# Side-chain swaps in a minibinder against 2-dehydro-3-deoxy-6-phosphogalactonate aldolase

An exposed protein strand poses a double chemical problem: its backbone needs hydrogen-bond partners, while its greasy side chains need cover from water. A 67-residue minibinder faced that problem on 2-dehydro-3-deoxy-6-phosphogalactonate aldolase from Pseudomonadota. All structures and outcomes here were predicted by computer, and none was checked experimentally.

Target sequence: MQWQTKLPLIAILRGIKPDEALAHVGAVIDAGFDAVEIPLNSPQWEQSIPAIVDAYGDKALIGAGTVLKPEQVDALARMGCQLIVTPNIHSEVIRRAVGYGMTVCPGCATATEAFTALEAGAQALKIFPSSAFGPQYIKALKAVLPSDIAVFAVGGRDARKPGAVDRRRLCWGGL

Starting binder: SDIIFLQIDLKGKGLTIIIMVMVDDDDDDDDAEELAERLAAKVFANLAKIDPDADVYIRISRDKDDD

The two are predicted to dock like this:
Amino acid sequence: MQWQTKLPLIAILRGIKPDEALAHVGAVIDAGFDAVEIPLNSPQWEQSIPAIVDAYGDKALIGAGTVLKPEQVDALARMGCQLIVTPNIHSEVIRRAVGYGMTVCPGCATATEAFTALEAGAQALKIFPSSAFGPQYIKALKAVLPSDIAVFAVGGRDARKPGAVDRRRLCWGGL
Amino acid sequence: SDIIFLQIDLKGKGLTIIIMVMVDDDDDDDDAEELAERLAAKVFANLAKIDPDADVYIRISRDKDDD
Repeated sequence: MQWQTKLPLIAILRGIKPDEALAHVGAVIDAGFDAVEIPLNSPQWEQSIPAIVDAYGDKALIGAGTVLKPEQVDALARMGCQLIVTPNIHSEVIRRAVGYGMTVCPGCATATEAFTALEAGAQALKIFPSSAFGPQYIKALKAVLPSDIAVFAVGGRDARKPGAVDRRRLCWGGL
Repeated sequence: SDIIFLQIDLKGKGLTIIIMVMVDDDDDDDDAEELAERLAAKVFANLAKIDPDADVYIRISRDKDDD
């Protein structure tokens, strides 16, 4: 099964609250993102995710992240969630999500983890945290994976100041 | 060959938008990374309309082949 969005991007909204959910997810989708993920360590995600699915499920792939238990997949399926992202390889989480027809992007670091996820039915992988391994490692891992599996990089970068390596740091509103 | 790490921080709101980017098979093709930067700029502009008083930062970092 191939990755289902048109764009090679997923926007993760860490820390989103229910009263912010529709406006901020809308801002992301209006910018052009067609895949959005709400981590399950978000406050009151049981309120936020159904509201987001109801408002935007026809416009973007709405997903949950930090999905650690199979019963969370069951709850998310009842909410109409379409994408499952995990930090780890838990084969029962992956199989359950695939069984509901969800798109699954589990986190892995090694070839054995990657192939375990693929055997469970994952359609994509994320290399987490990508900064711990670097671009040469990710290239080498991709060389042994099936060419039709989408691989995402996601940062565990935590030591740099905002804009430290960027040419532009944008700040508005602060007059 | 770079890996781009891109996030948008809304200081004071505790909201961080992190962009996961698909890794290309071809080192010569950075289209996903360029698209990520363009869409992040549009998100920044859209957030300006929603939260005019918010302090919003885009952080871009590239992990090059130095370890």

The binder's second strand initially paired with target backbone from Pro8 to Arg14 and at Val151 and Ala153, while its helix lay across target Ala27, Ala31 and Phe33. Every swap was made in the binder, on the best design so far.

## p.Phe5Ala + p.Ile18Gln

These swaps had a neutral predicted influence on binding. Phe5, in the first strand, had covered target Ser130, Ser131, Val154 and Gly155; alanine hardly reached the surface. In the second strand, Gln18 kept isoleucine's contacts with target Ile12 and hydrogen-bonded to target Arg14, possibly offsetting the loss. The starting design stayed.

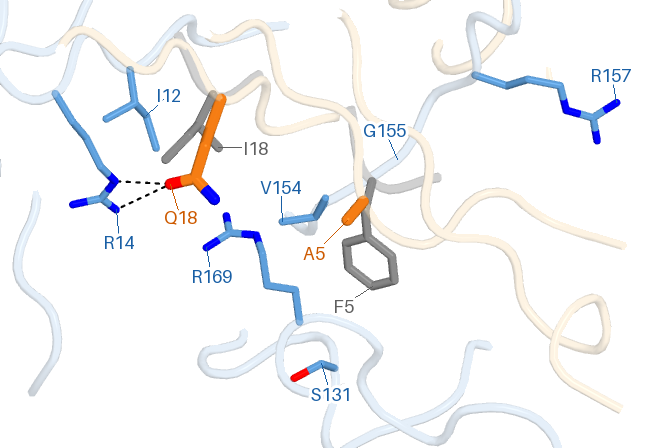
p.Phe5Ala + p.Ile18Gln near target Ile12, Arg14 and Val154, with old side chains gray, new ones orange and target residues blue. Throughout, dashed lines are the polar contacts of just the one model drawn; the text follows the consensus of the predictions, so the two can differ.

## p.Ile19Lys + p.Arg59Phe

With this pair in place, the binder was predicted to underperform the starting design badly. Second-strand Ile19 had rested against target Phe33. In a shifted pose, Lys19 met target Leu9 and Ala153 instead, while third-strand Phe59 gained packing on target Ala159 and Pro162. A charge in a greasy site was the plausible culprit, though neither swap was tested alone.

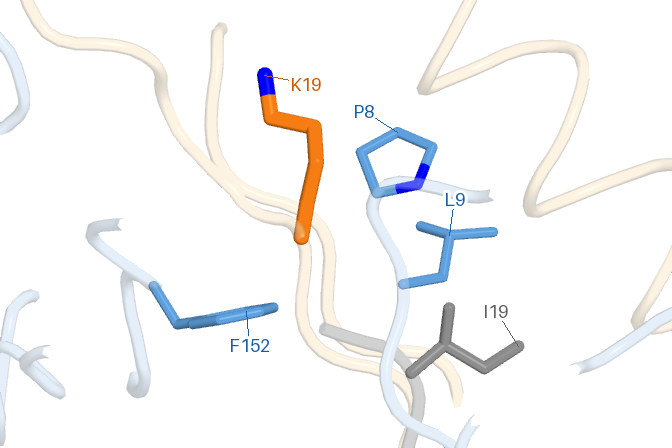
p.Ile19Lys near target Pro8, Leu9 and Phe152, with the old binder overlaid on the new pose.

## p.Asp63Gln

Relative to the starting design, p.Asp63Gln made a better predicted binder. The third-strand aspartate had only grazed the target. Glutamine packed against target Ser131 and Pro135 and hydrogen-bonded to the Ser131 backbone, probably because its longer side chain could donate a hydrogen bond. Binder Asp65 also gained a salt bridge to target Lys139. This became the best design so far.

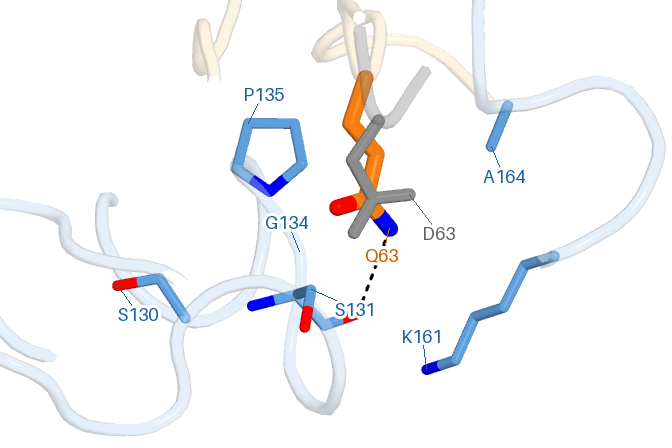
p.Asp63Gln beside target Ser131, Gly134 and Pro135.

## p.Ser61Thr

The binder carrying p.Ser61Thr matched the best design so far in predicted binding. Third-strand Ser61 had touched target Val165 and paired with the backbone of target Asp166. Threonine leaned on target Arg160 instead, apparently an even trade, and was not kept.

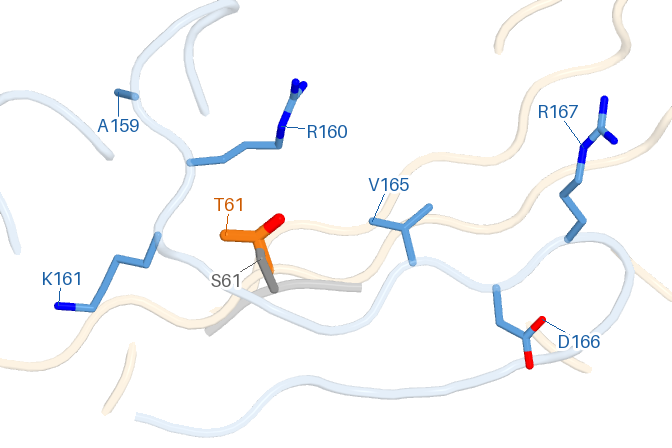
p.Ser61Thr among target Arg160, Val165 and Asp166.

## p.Arg59Ser + p.Ser61Asn

When these swaps were assessed, the modelled binder performed like the best design so far. Ser59 removed a positive charge near target Arg167 but found no stable partner. Asn61 gave up serine's contacts and only brushed target Arg160. Relieved repulsion may have balanced lost contact; neither swap was retained.

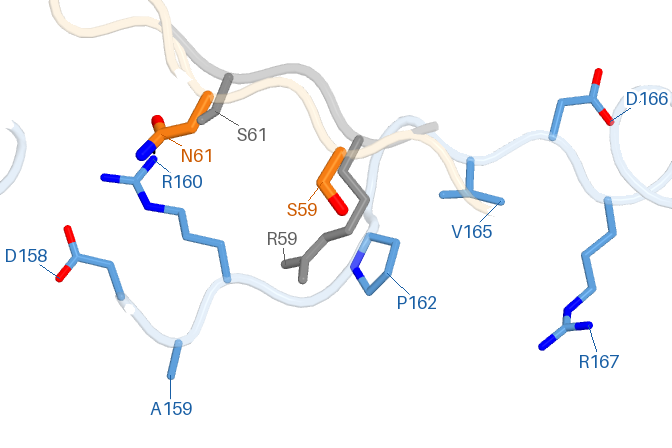
p.Arg59Ser + p.Ser61Asn near target Arg160, Asp166 and Arg167.

## p.Asn46His

With p.Asn46His, the predicted binder likely ranked alongside the best design so far. On the helix, asparagine had hydrogen-bonded to the backbone of target Ala27. Histidine lost that bond but spread over target Ala27, Asp30 and Ala31, perhaps compensating with broader packing. Asparagine stayed.

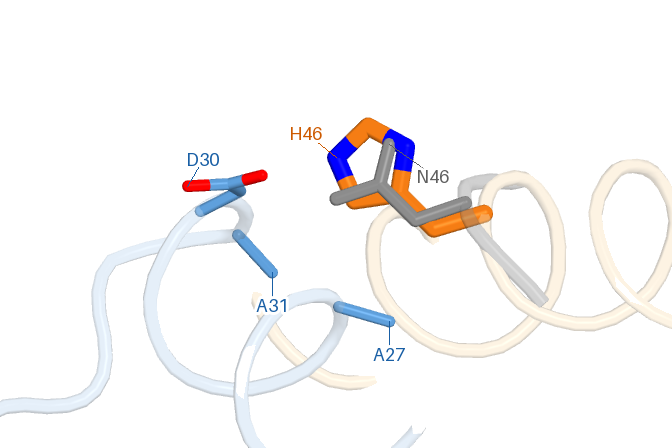
p.Asn46His against target Ala27, Asp30 and Ala31.

## p.Asp24Glu + p.Lys64Arg

These swaps had a neutral effect on computed binding. Loop residue 24 still only skimmed target Lys142, and now target Pro8, while third-strand residue 64 remained at the fringe of target Pro135. Both preserved their charge without finding a firm partner, and neither was kept.

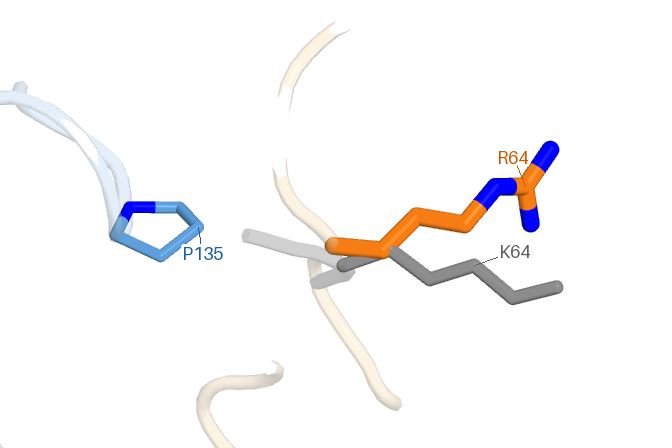
p.Lys64Arg beside target Pro135.

## p.Ile60Val

With p.Ile60Val in place, the binder was predicted to match the best design so far. Third-strand isoleucine had lightly touched target Asp166, Arg167 and Arg168, whereas the smaller valine settled against target Trp172. That nonpolar contact brought no evident benefit, so isoleucine remained.

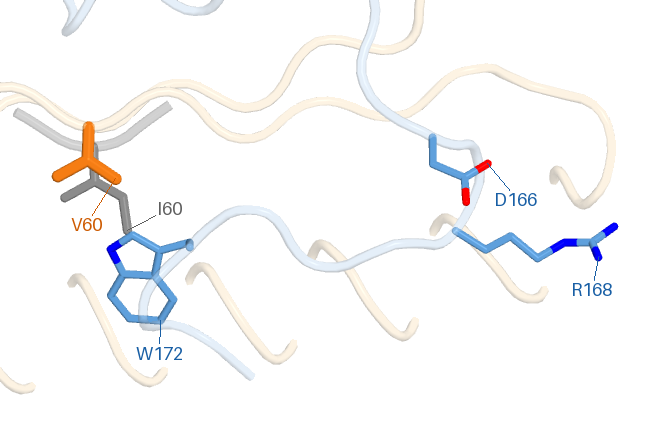
p.Ile60Val near target Asp166, Arg168 and Trp172.

## p.Asp67Gln

Relative to the best design so far, p.Asp67Gln gave an equivalent predicted binder. Both side chains at the binder's tail scarcely met target Gln136, so the charge there probably mattered little. The swap was dropped.

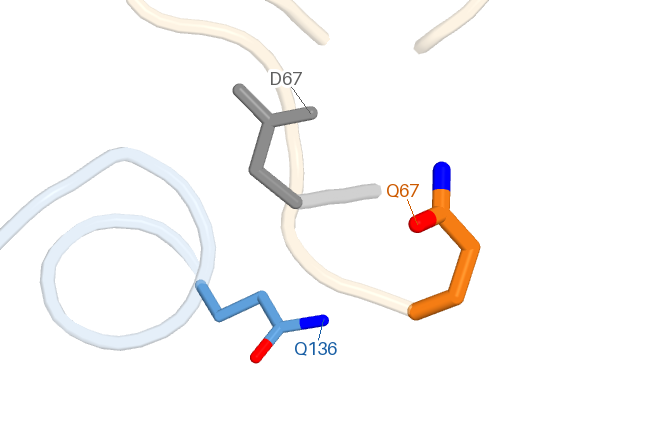
p.Asp67Gln near target Gln136, with the old binder overlaid on the new pose.

## p.Val23Ala + p.Asp25Gln

The binder carrying these loop swaps equalled the best design so far in modelled binding. Ala23 lost valine's packing on target Ile138, Lys142 and Ala153, and Gln25 lost the salt bridge to target Lys142. Residue 23's backbone bonds to target Lys142 and Val151 survived, perhaps enough to hold the loop. Neither swap was adopted.

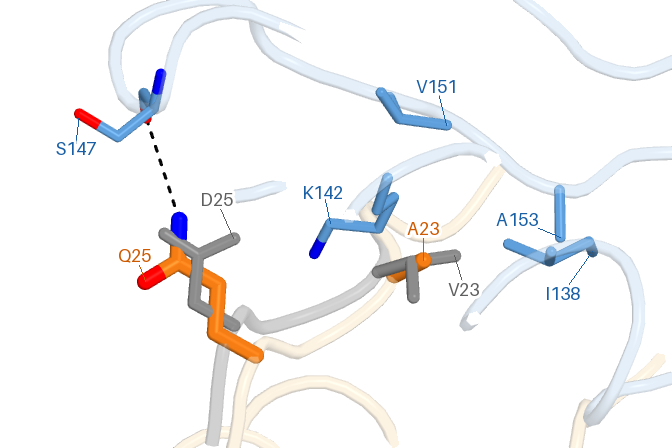
p.Val23Ala + p.Asp25Gln near target Ile138, Lys142 and Val151.

## p.Met20Trp + p.Lys42Met

On assessment, this pair fell far below the best design so far in predicted binding. Second-strand Met20 had nestled among target Ile10, Ile12, Lys126, Phe152 and Val154. Tryptophan lost side-chain packing on Ile10 and reached target Phe128 and Ala153, while binder Phe5 lost target Ser130 and Ser131. Helix residue 42 still touched target Ala31, so the bulky, rigid indole was the likelier, though unproven, cause.

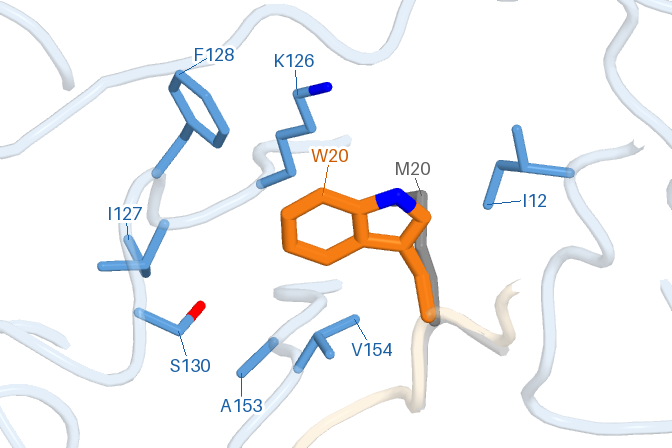
p.Met20Trp among target Ile12, Lys126, Phe128 and Val154.

## p.Thr16Val

With p.Thr16Val, the modelled binder likely ranked level with the best design so far. Replacing a hydroxyl with a methyl preserved the second strand's backbone bond to target Arg14 and added packing on target Arg157. The hydroxyl seemed dispensable, but threonine stayed.

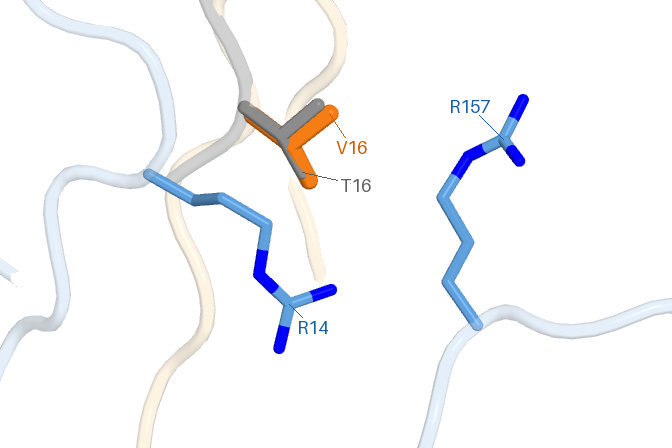
p.Thr16Val beside target Arg14 and Arg157.

## p.Val23Leu + p.Lys42Phe

These swaps were neutral for predicted binding. Leu23 kept the backbone pairing with target Val151 but lost contact with target Ile138 and the hydrogen bond to target Lys142. Phe42 simply touched target Ala31, as lysine had. Extra bulk found no new partner, and both were discarded.

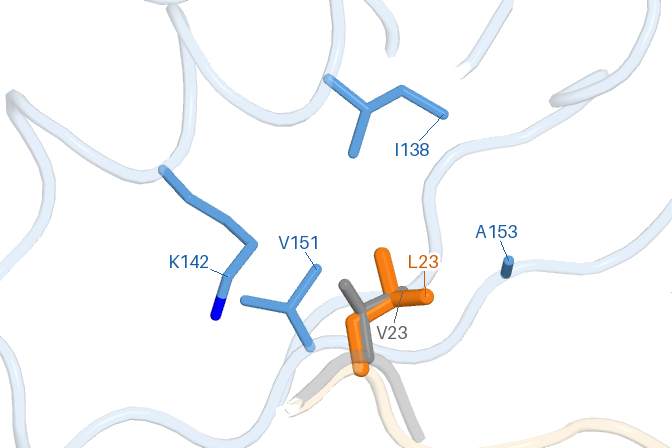
p.Val23Leu among target Ile138, Lys142, Val151 and Ala153.

## p.Lys42Gln

With p.Lys42Gln in place, the binder was expected to match the best design so far. Glutamine also rested on target Ala31, whose methyl group offered nothing to a charge. This helix position appeared permissive, and lysine remained.

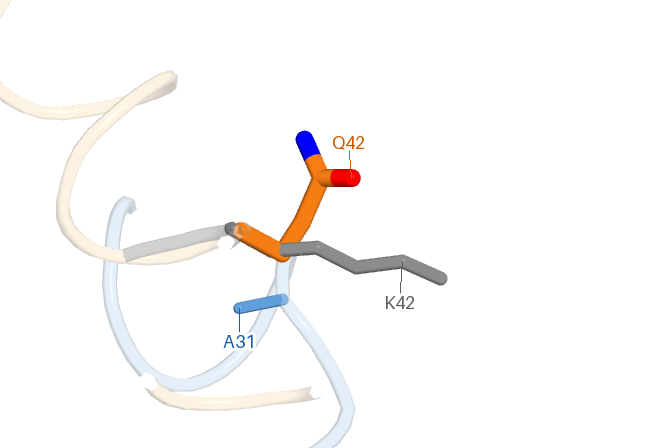
p.Lys42Gln beside target Ala31.

## p.Ile17Ser

Relative to the best design so far, p.Ile17Ser made a much poorer predicted binder. Second-strand Ile17 had only brushed target Ile12, Leu13 and Val28. Serine lost Val28, the pose shifted, and binder Phe5 left target Ser130 and Ser131. Such light contacts hardly explained the drop; a small polar residue may have destabilized the strand or its nonpolar surroundings.

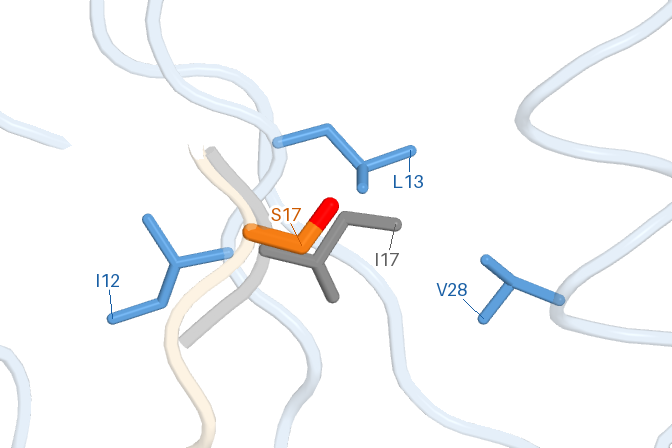
p.Ile17Ser near target Ile12, Leu13 and Val28.

## p.Ile17Val + p.Asp24Met

The binder carrying this pair outperformed the best design so far in predicted binding. Val17, still nonpolar and beta-branched, kept isoleucine's light contacts and also grazed target Ala11. Met24 packed on target Pro8, where aspartate had merely skimmed target Lys142. Binder Val56 also gained backbone pairing with target Arg169. Added nonpolar cover plausibly helped, but the credit could not be divided. Both swaps were carried forward.

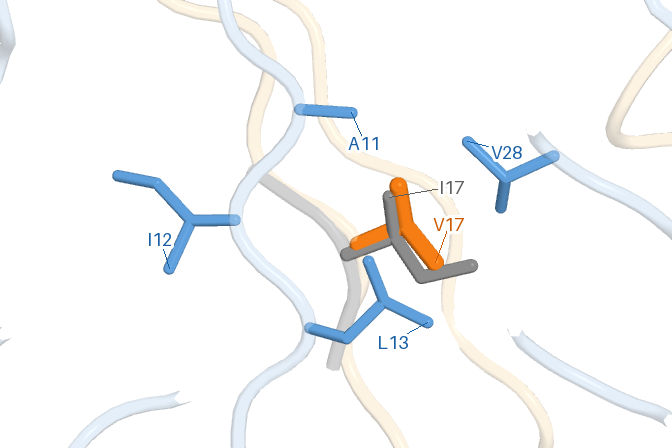
p.Ile17Val near target Ala11, Ile12, Leu13 and Val28.

## p.Gln7Lys + p.Ser61Glu

Assessed together, these swaps gave predicted binding like that of the best design so far. First-strand residue 7 had no lasting target contact before or after. Residue 61 moved its packing from target Ala164 to Val165. Neither new charge formed a salt bridge with the target, and neither was kept.

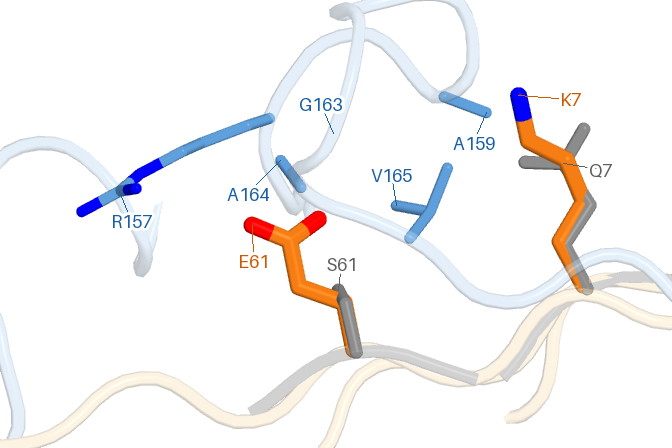
p.Gln7Lys + p.Ser61Glu, with target Arg157, Ala164 and Val165.

## p.Met20Glu + p.Asp25Gln

With these swaps, the predicted binder likely ranked below the best design so far. The second strand slipped by two residues: Glu20 paired with target Ile12 instead of Ile10 and formed a salt bridge with target Arg14, while Gln25 took over binder Val23's contacts. Since p.Asp25Gln had been tolerated in another pair, the likelier cause was a carboxylate unsuited to methionine's largely nonpolar pocket.

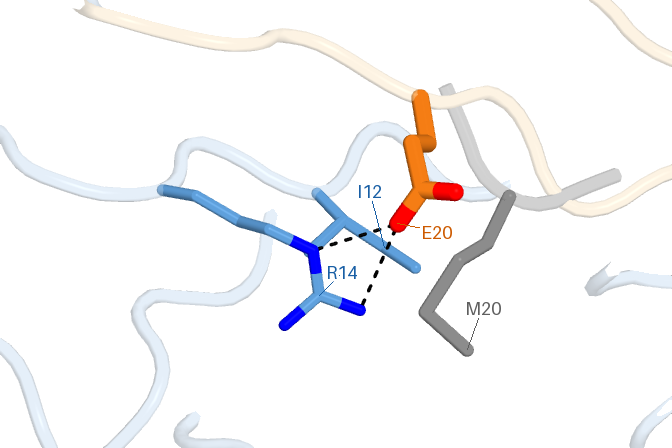
p.Met20Glu near target Ile12 and Arg14, with the old binder overlaid on the new pose.

## The final design and the target's preferences

The best design overall carried p.Ile17Val + p.Asp24Met + p.Asp63Gln. It was predicted to bind far better than the start, with a confidently modelled interface.

Final binder: SDIIFLQIDLKGKGLTVIIMVMVMDDDDDDDAEELAERLAAKVFANLAKIDPDADVYIRISRQKDDD

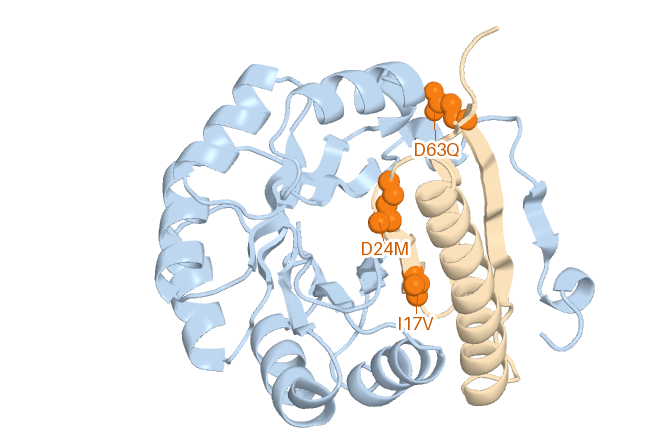
The final complex, with the target pale blue, the binder pale orange and side chains changed from the start as orange spheres.

The predictions favored a second strand paired in its original register and lined with nonpolar side chains: valine or isoleucine at binder position 17, isoleucine at 19 against target Phe33, and flexible methionine at 20 against target Ile10, Ile12 and Phe152. Binder Met22 and the helix's Leu35, Leu39 and Val43 supplied further nonpolar packing but were never varied. At the edges, the predictions favored glutamine at binder position 63, reaching the backbone of target Ser131, and, together with Val17, methionine at 24 over target Pro8.

Binder positions 16, 23, 42, 46, 60, 61 and 67 tolerated swaps without predicted gain. The choices to avoid were serine at 17 and, judging from paired swaps, lysine at 19 and tryptophan or glutamate at 20.